Scientist: The target is a rhodanese-related sulfurtransferase from Bacillota, with this sequence: MSLDFISSKEVLKYIQQGDSVVIDIRDRKSYREGHIPGALSMPFDDFDENAPVLSGYGTIILCCERGATSLLLGRRLSRKGLRVLSIGGGMEAWRGPVV

The starting nanobody, numbered sequentially along its chain, is: EVQLQESGGGLVQAGGSLRLSCAASGRTSSILEVGWFRQAPGKEREFVAEINWRVGVTYYADSVKGRFTISRDNAKNTVYLQMNSLKPEDTAVYYCAAITPVDPSRRYWGQGTQVTVSS

Predicted structure:
Amino acid sequence: MSLDFISSKEVLKYIQQGDSVVIDIRDRKSYREGHIPGALSMPFDDFDENAPVLSGYGTIILCCERGATSLLLGRRLSRKGLRVLSIGGGMEAWRGPVV
Amino acid sequence: EVQLQESGGGLVQAGGSLRLSCAASGRTSSILEVGWFRQAPGKEREFVAEINWRVGVTYYADSVKGRFTISRDNAKNTVYLQMNSLKPEDTAVYYCAAITPVDPSRRYWGQGTQVTVSS
């Protein structure tokens, strides 16, 4: 398994460096109720693995509610050669800012 | 660090159109997201539309989807909200707001522009 986990503090560091994107794979309603600053809403149910935005960053950081869905998607994206990290415990475990 | 100025509000009849502008100034290169929100009298401020600054991906509230379009002019550091098929329920003060990585826990708000849709 090539999927790595990342903590809340490290996510903010990656966002500030500018070569990473957080992708929120929860439904759009959950995203609107609160999301990690700068995150893109790309729900798992209609996720486009070929979206051009995915190739524009050195690191993709997946965010789901509890972690299970991001493991599935992370495995698929890693097979395409993308560097993928997952937020451990999903939004339930998130301790950083929410907008 | 970032200042926002809305313009383009006014009075319009139901079924009409308006285009709002949100001009960003200051350290605009660090903006992560820009969104439009609205507040009708006696109601809480509600989300309308949002655009990711870097890649241009857009999101809309269900109540405006198909009628409103958010867009960005990179050269002018300006975000637009094109509002078509306006309804009296769209009457509100419209605000633009930005999120930056310097203070990602809060939005930087503009002053608002009034939109009034008459029946």
């Amino acid at each position: 398994m090539s999927l790595d986990f990342i903590s809340s503090k490290e996510v903010l560091k990656y966002i500030q460096q500018g070569d990473s994107v957080v992708i929120d794979i929860r439904d759009r309603k959950s995203y609107r109720e609160g999301h990690i600053p700068g995150a893109l809403s790309m729900p798992f149910d209609d996720f486009d693995e070929n979206a051009p935005v995915l190739s524009g960053y050195g690191t993709i950081i997946l965010c789901c509610e509890r972690g299970a869905t991001s493991l599935l998607l992370g495995r698929r994206l890693s097979r395409k050669g993308l560097r993928v990290l997952s937020i451990g415990g999903g939004m339930e475990a998130w301790r950083g800012p929410v907008v | 660090e970032v200042q926002l100025q809305e313009s383009g509000g006014g009075l319009v009849q139901a079924g009409g159109s308006l285009r709002l502008s949100c001009a960003a100034s200051g350290r605009t290169s660090s903006i992560l997201e820009v969104g439009w929100f609205r507040q009708a009298p006696g109601k809480e401020r509600e989300f309308v539309a949002e655009i990711n600054w870097r890649v241009g991906v857009t999101y809309y509230a269900d109540s405006v989807k198909g009628r409103f379009t958010i867009s960005r002019d990179n050269a002018k550091n300006t975000v637009y909200l094109q509002m078509n098929s306006l309804k009296p329920e769209d009457t509100a003060v419209y605000y633009c707001a930005a999120i930056t990585p310097v203070d990602p826990s809060r939005r930087y708000w503009g002053q608002g522009t009034q939109v009034t849709v008459s029946s």

Colleague: Every structure and change in binding here is a prediction, with no measurement behind it.

Scientist: What does the swap P104→F in the binder's CDR3 do?

Colleague: Predicted binding is improved, and this mutant becomes the running best. Proline rests against the target's P37 and P97. Phenylalanine keeps both and also reaches L12 and I15 on a target helix, so its larger ring probably covers a hydrophobic patch that proline leaves partly bare.

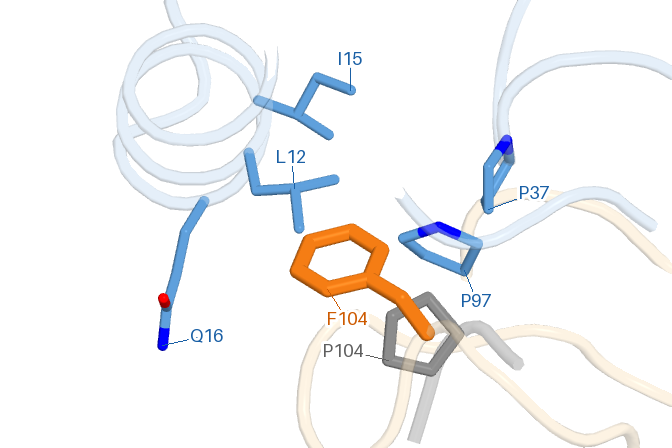
P104→F near target L12, I15, Q16, P37 and P97, with the old side chain gray, the new one orange and target residues blue. Throughout, dashed lines are the polar contacts of just the one model drawn; a bond that most other predictions lack is treated as absent in the text.

Scientist: And Y59→R, in CDR2?

Colleague: That mutant underperforms in silico, so tyrosine stays. The ring lies against target R28 and R32, with a hydrogen bond to the R28 backbone, whereas arginine meets only target Y31. Binder E33 also loses its hydrogen bond to target H35. A positive charge may be unwelcome beside those target arginines.

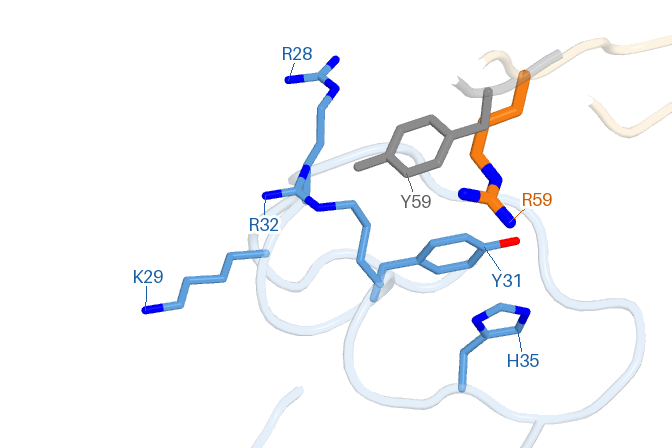
Y59→R beside target R28, K29, Y31, R32 and H35.

Scientist: How does L32→Y in CDR1 fare?

Colleague: It is strongly disfavored by the calculation, and leucine is kept. Leucine nestles against target I15, P37 and G38. The mutant has no reliable modelled placement, so I can only infer that the bulkier, more rigid ring does not fit there.

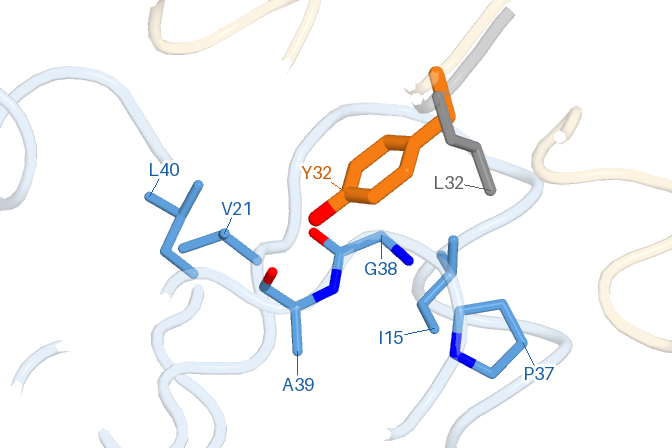
L32→Y laid onto the earlier design's pose, near target I15, P37 and G38.

Scientist: What about V55→E in CDR2?

Colleague: It outperforms the running best in silico and is carried forward. Glutamate preserves valine's contacts with target L40, V53 and Y57 and adds a hydrogen bond to Y57. Its carbon stem seems to supply the packing while its tip finds a polar partner. Elsewhere, new hydrogen bonds join binder N52 to the target's A39 backbone and the binder's P101 backbone to target Q16, which binder F104 now touches too.

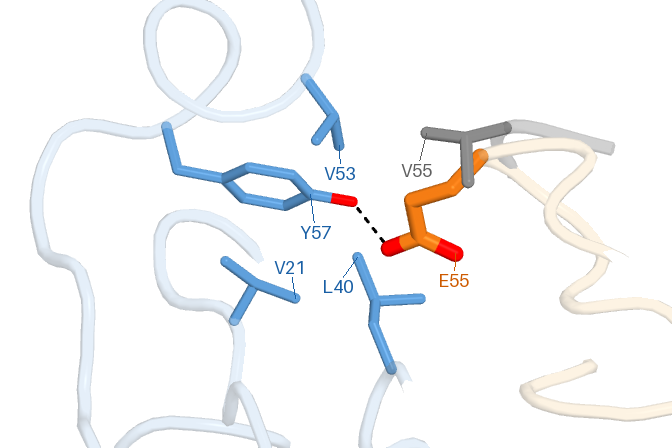
V55→E among target V21, L40, V53 and Y57.

Scientist: What happens with the reversal, F104→P?

Colleague: Predicted binding is reduced, so F104 remains. Proline holds on to target P37 and P97 but gives up L12, I15 and Q16, and binder N52 loses its bond to the target's A39 backbone. This supports the idea that reaching the helix matters.

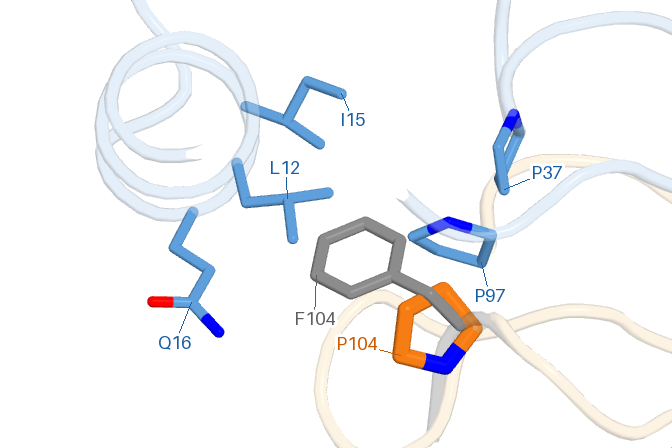
F104→P with target L12, I15, Q16, P37 and P97.

Scientist: And F104→R?

Colleague: The calculation disfavors it, and it is dropped. Arginine is long, yet of phenylalanine's target partners it retains only P37 and P97. Binder L32 also parts from target I15, and binder P101 from target Q16. Length apparently cannot replace a nonpolar surface on this patch.

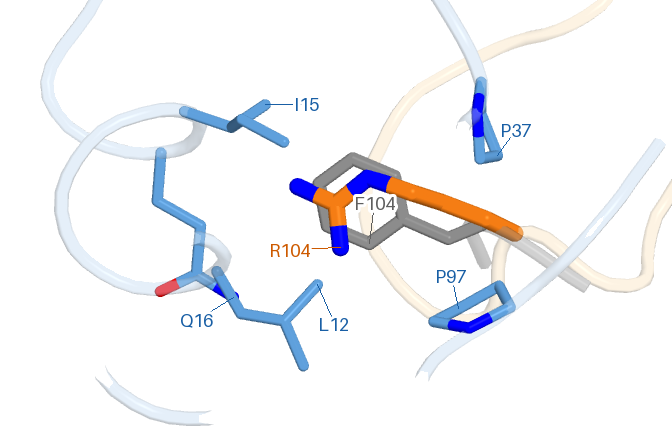
F104→R with target L12, I15, Q16, P37 and P97.

Scientist: In CDR2, what comes of N52→Y?

Colleague: This mutant underperforms in silico, leaving N52 in place. Asparagine hydrogen-bonds to the target's A39 backbone and leans on L40. Tyrosine does both, adding packing against target A39 and a bond to target Y31. Binder I99 gains target P37, while binder V57 loses target L40. These contacts do not readily explain the result.

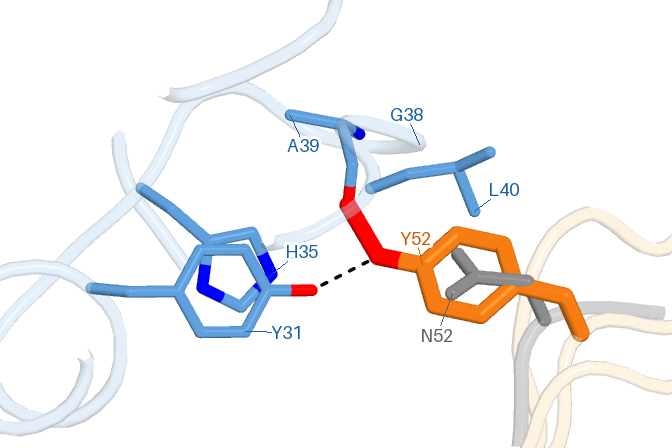
N52→Y near target Y31, H35, G38, A39 and L40.

Scientist: What does the calculation make of F104→D?

Colleague: Predicted binding is greatly reduced, and phenylalanine stays. Where the ring spans the target's helix and both prolines, aspartate merely grazes P97. Binder E55 and V57 lose their packing against target V53 and L40, respectively, and the bond from binder P101 to target Q16 goes. A short, charged group is probably too costly to bury on this greasy surface.

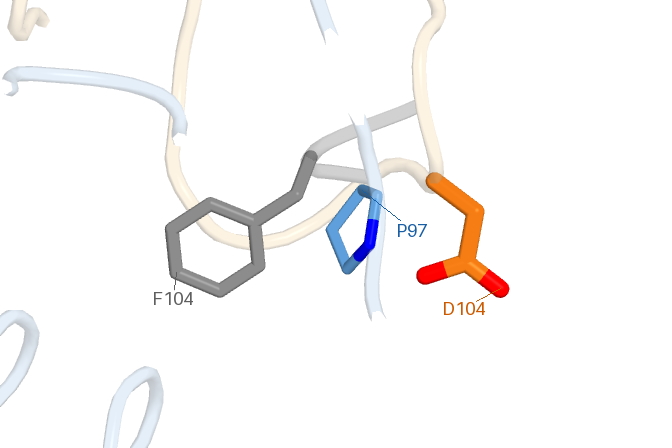
F104→D near target P97, with the old binder laid onto the new pose.

Scientist: How about Y59→S?

Colleague: It is favored by the calculation and becomes the running best. By this stage tyrosine only brushes target R32, and serine makes similarly faint contact with target Y31 and R32. Binder N52, however, gains a hydrogen bond to the target's G38 backbone. Removing an underused ring may let CDR2 settle more closely.

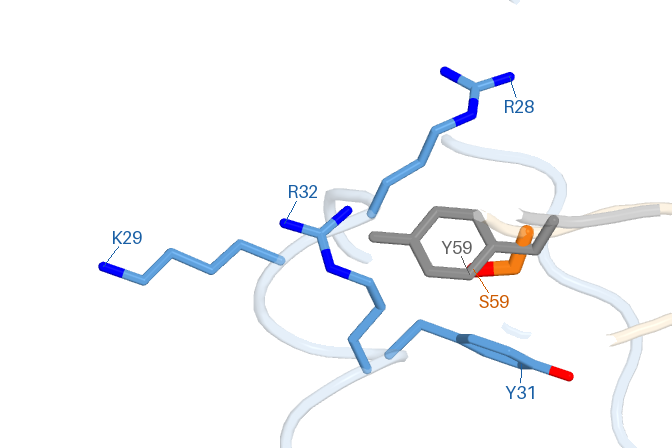
Y59→S beside target R28, K29, Y31 and R32.

Scientist: In CDR1, what is the effect of E33→Y?

Colleague: The mutant badly underperforms in silico and is set aside. Glutamate sits against target H35 and G38, hydrogen-bonding to the histidine and to the glycine's backbone. With tyrosine, no dependable arrangement of the complex emerges. The ring presumably cannot reproduce those bonds in the same space.

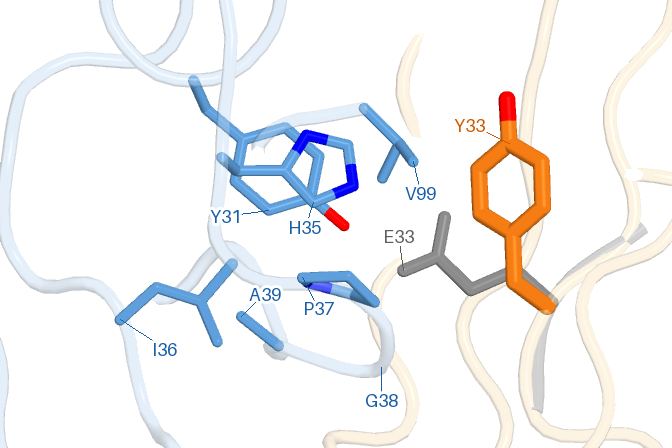
E33→Y laid onto the earlier design's pose, near target H35, P37 and G38.

Scientist: And E50→D, in CDR2?

Colleague: Predicted binding is essentially unchanged, so the running best keeps E50. In this comparison, either acid only skims target Y31 and H35. With so little contact, shortening the side chain by one carbon seems to cost little.

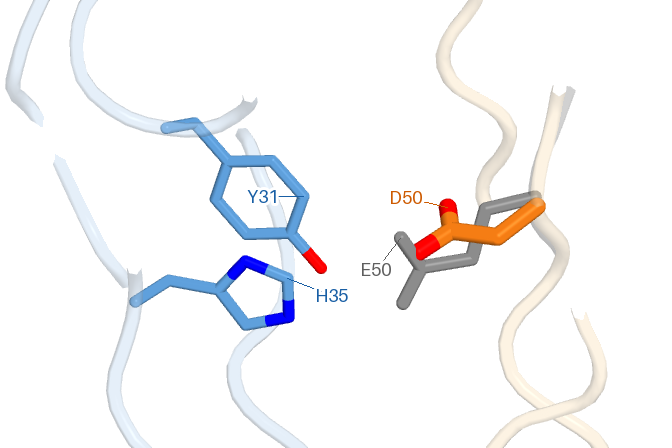
E50→D beside target Y31 and H35.

Scientist: What about I99→F in CDR3?

Colleague: The calculation heavily disfavors it, and isoleucine is retained. The binder's I99 rests on the target's V99, while the phenylalanine mutant cannot be placed with any certainty. Both side chains are hydrophobic, which suggests that the trouble is size or shape.

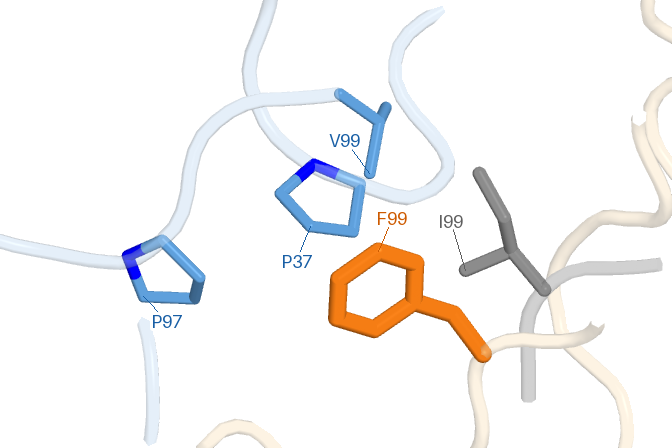
I99→F near target P37, P97 and V99.

Scientist: Where does S59→Q leave the design?

Colleague: It performs about level with the running best in silico, and serine stays. Glutamine replaces serine's glancing contacts with packing against target Y31 and a hydrogen bond to target S41. Meanwhile, the binder's Y60 backbone loses its bond to target R32, so the gains and the loss may cancel.

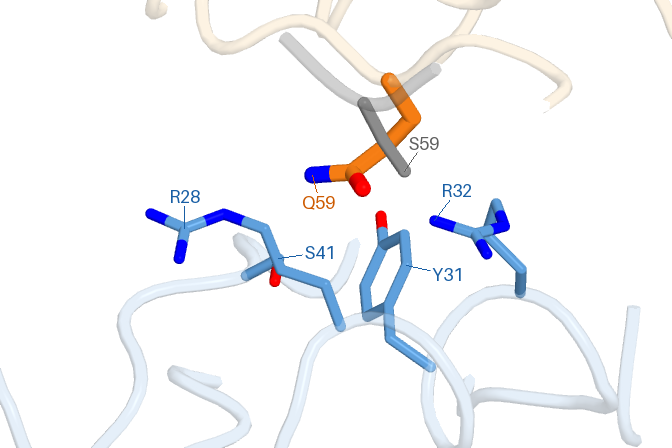
S59→Q among target R28, Y31, R32 and S41.

Scientist: What does L32→G do?

Colleague: Predicted binding is sharply reduced, so the swap is discarded. Leucine contacts target I15 and G38 at this point, and the glycine mutant yields no trustworthy complex. Glycine removes the side chain and may loosen CDR1. Taken with the tyrosine result, this suggests that the site needs a nonpolar group of about leucine's size.

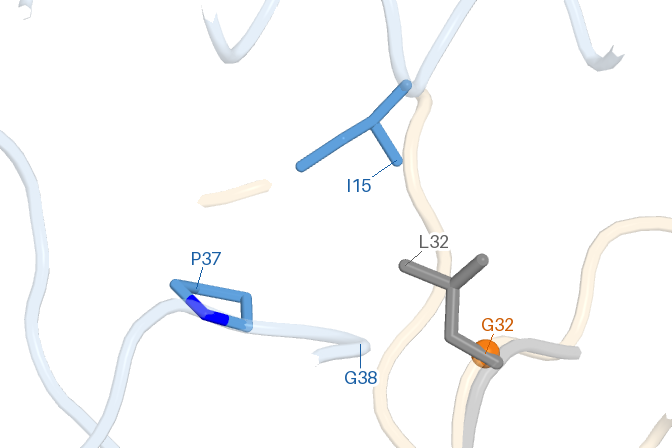
L32→G laid onto the earlier design's pose, near target I15, P37 and G38.

Scientist: How does F104→M compare?

Colleague: It is disfavored by the calculation, and F104 is kept. Methionine reaches target L12, I15, Q16 and P37 as phenylalanine does, but misses P97. Hydrophobicity alone appears insufficient, perhaps because a broad, rigid ring bridges the helix and both prolines better than a flexible chain can.

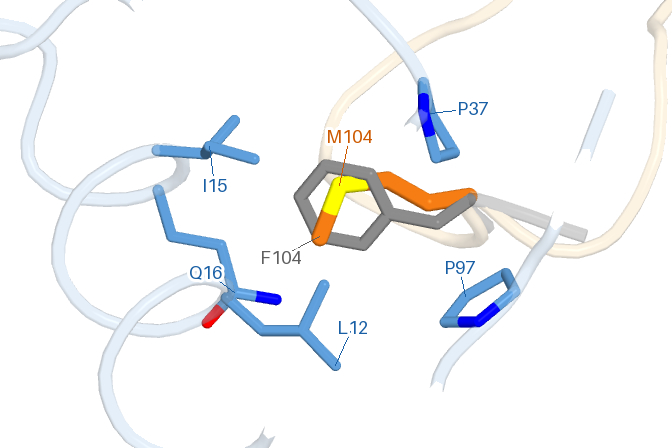
F104→M with target L12, I15, Q16, P37 and P97.

Scientist: And N52→R?

Colleague: That one underperforms by a wide margin in silico, so asparagine remains. Asparagine bonds to the target backbone at both G38 and A39. Arginine keeps the G38 bond and lies against G38 and L40, but forfeits the A39 bond. Binder E33 also loses its bond to target H35 and its packing against H35 and G38, suggesting that the long side chain disturbs a neighboring anchor.

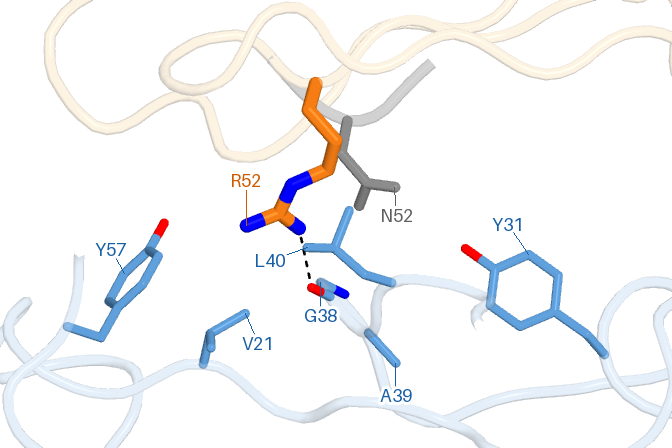
N52→R near target Y31, G38, A39 and L40.

Scientist: What happens with P101→D in CDR3?

Colleague: Predicted binding is improved, making this mutant the running best. Proline and aspartate both touch target Q16 and hydrogen-bond to it through their own backbone, so the local contacts do not explain the gain. Elsewhere, binder L32 regains contact with target P37. Releasing proline's constraint may allow a small adjustment in fit.

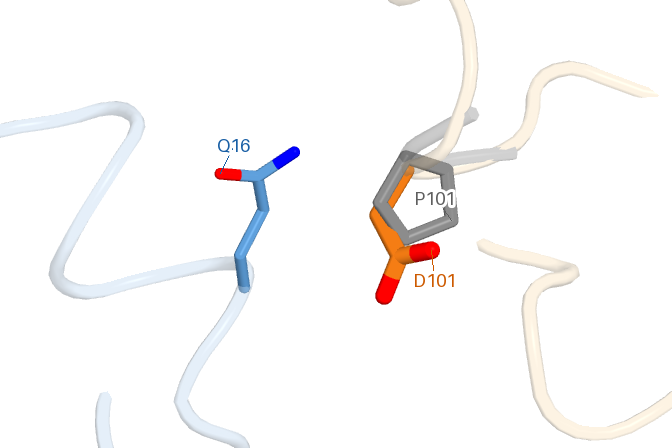
P101→D beside target Q16.

Scientist: What about E33→L?

Colleague: It is strongly disfavored by the calculation, and glutamate stays. Leucine's side chain cannot make glutamate's hydrogen bonds to target H35 and the G38 backbone, and the mutant's position on the target is left uncertain. Since an aromatic and an aliphatic replacement both fare so poorly, those polar bonds are probably central.

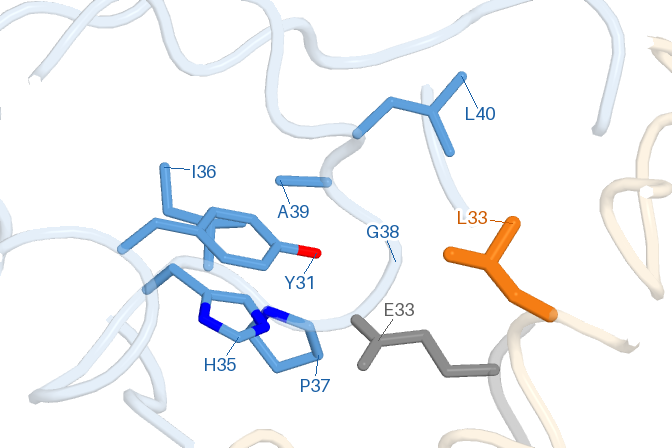
E33→L laid onto the earlier design's pose, near target H35, P37 and G38.

Scientist: Which design is best overall?

Colleague: The one carrying P104→F, V55→E, Y59→S and P101→D. It far outperforms the starting nanobody in silico, and its interface is predicted with confidence. Its sequence is: EVQLQESGGGLVQAGGSLRLSCAASGRTSSILEVGWFRQAPGKEREFVAEINWREGVTSYADSVKGRFTISRDNAKNTVYLQMNSLKPEDTAVYYCAAITDVDFSRRYWGQGTQVTVSS

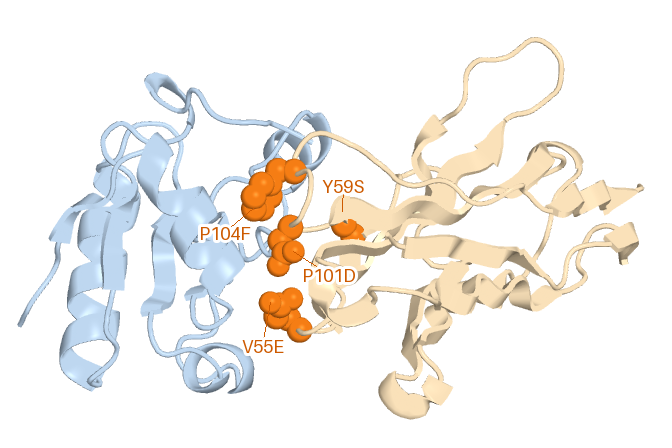
The whole final complex, with the target pale blue, the binder pale orange and the side chains that differ from the start as orange spheres.

Scientist: So what does this target want from a binder?

Colleague: The predictions favor a polar grip on the target loop from H35 to L40, flanked by nonpolar packing. On the binder, glutamate at 33 bonds to the target's H35 and G38 backbone, and a compact asparagine at 52 bonds to its backbone at G38 and A39. Leucine at 32 and isoleucine at 99 supply medium-sized aliphatic contacts, while phenylalanine at 104 bridges the target's L12, I15 and Q16 to its P37 and P97. Glutamate at 55 combines packing with a bond to target Y57. Aspartate is preferred to proline at 101, serine or glutamine suits 59, and either acid serves at 50.

Scientist: And what should a binder avoid?

Colleague: The calculation disfavors the aromatic swaps tried at 32, 33, 52 and 99, along with glycine at 32, leucine at 33 and arginine at 52 or 59. At 104, proline, methionine, arginine and especially aspartate all reduce predicted binding. Of the positions explored, 104 is where the predictions reward a large nonpolar ring.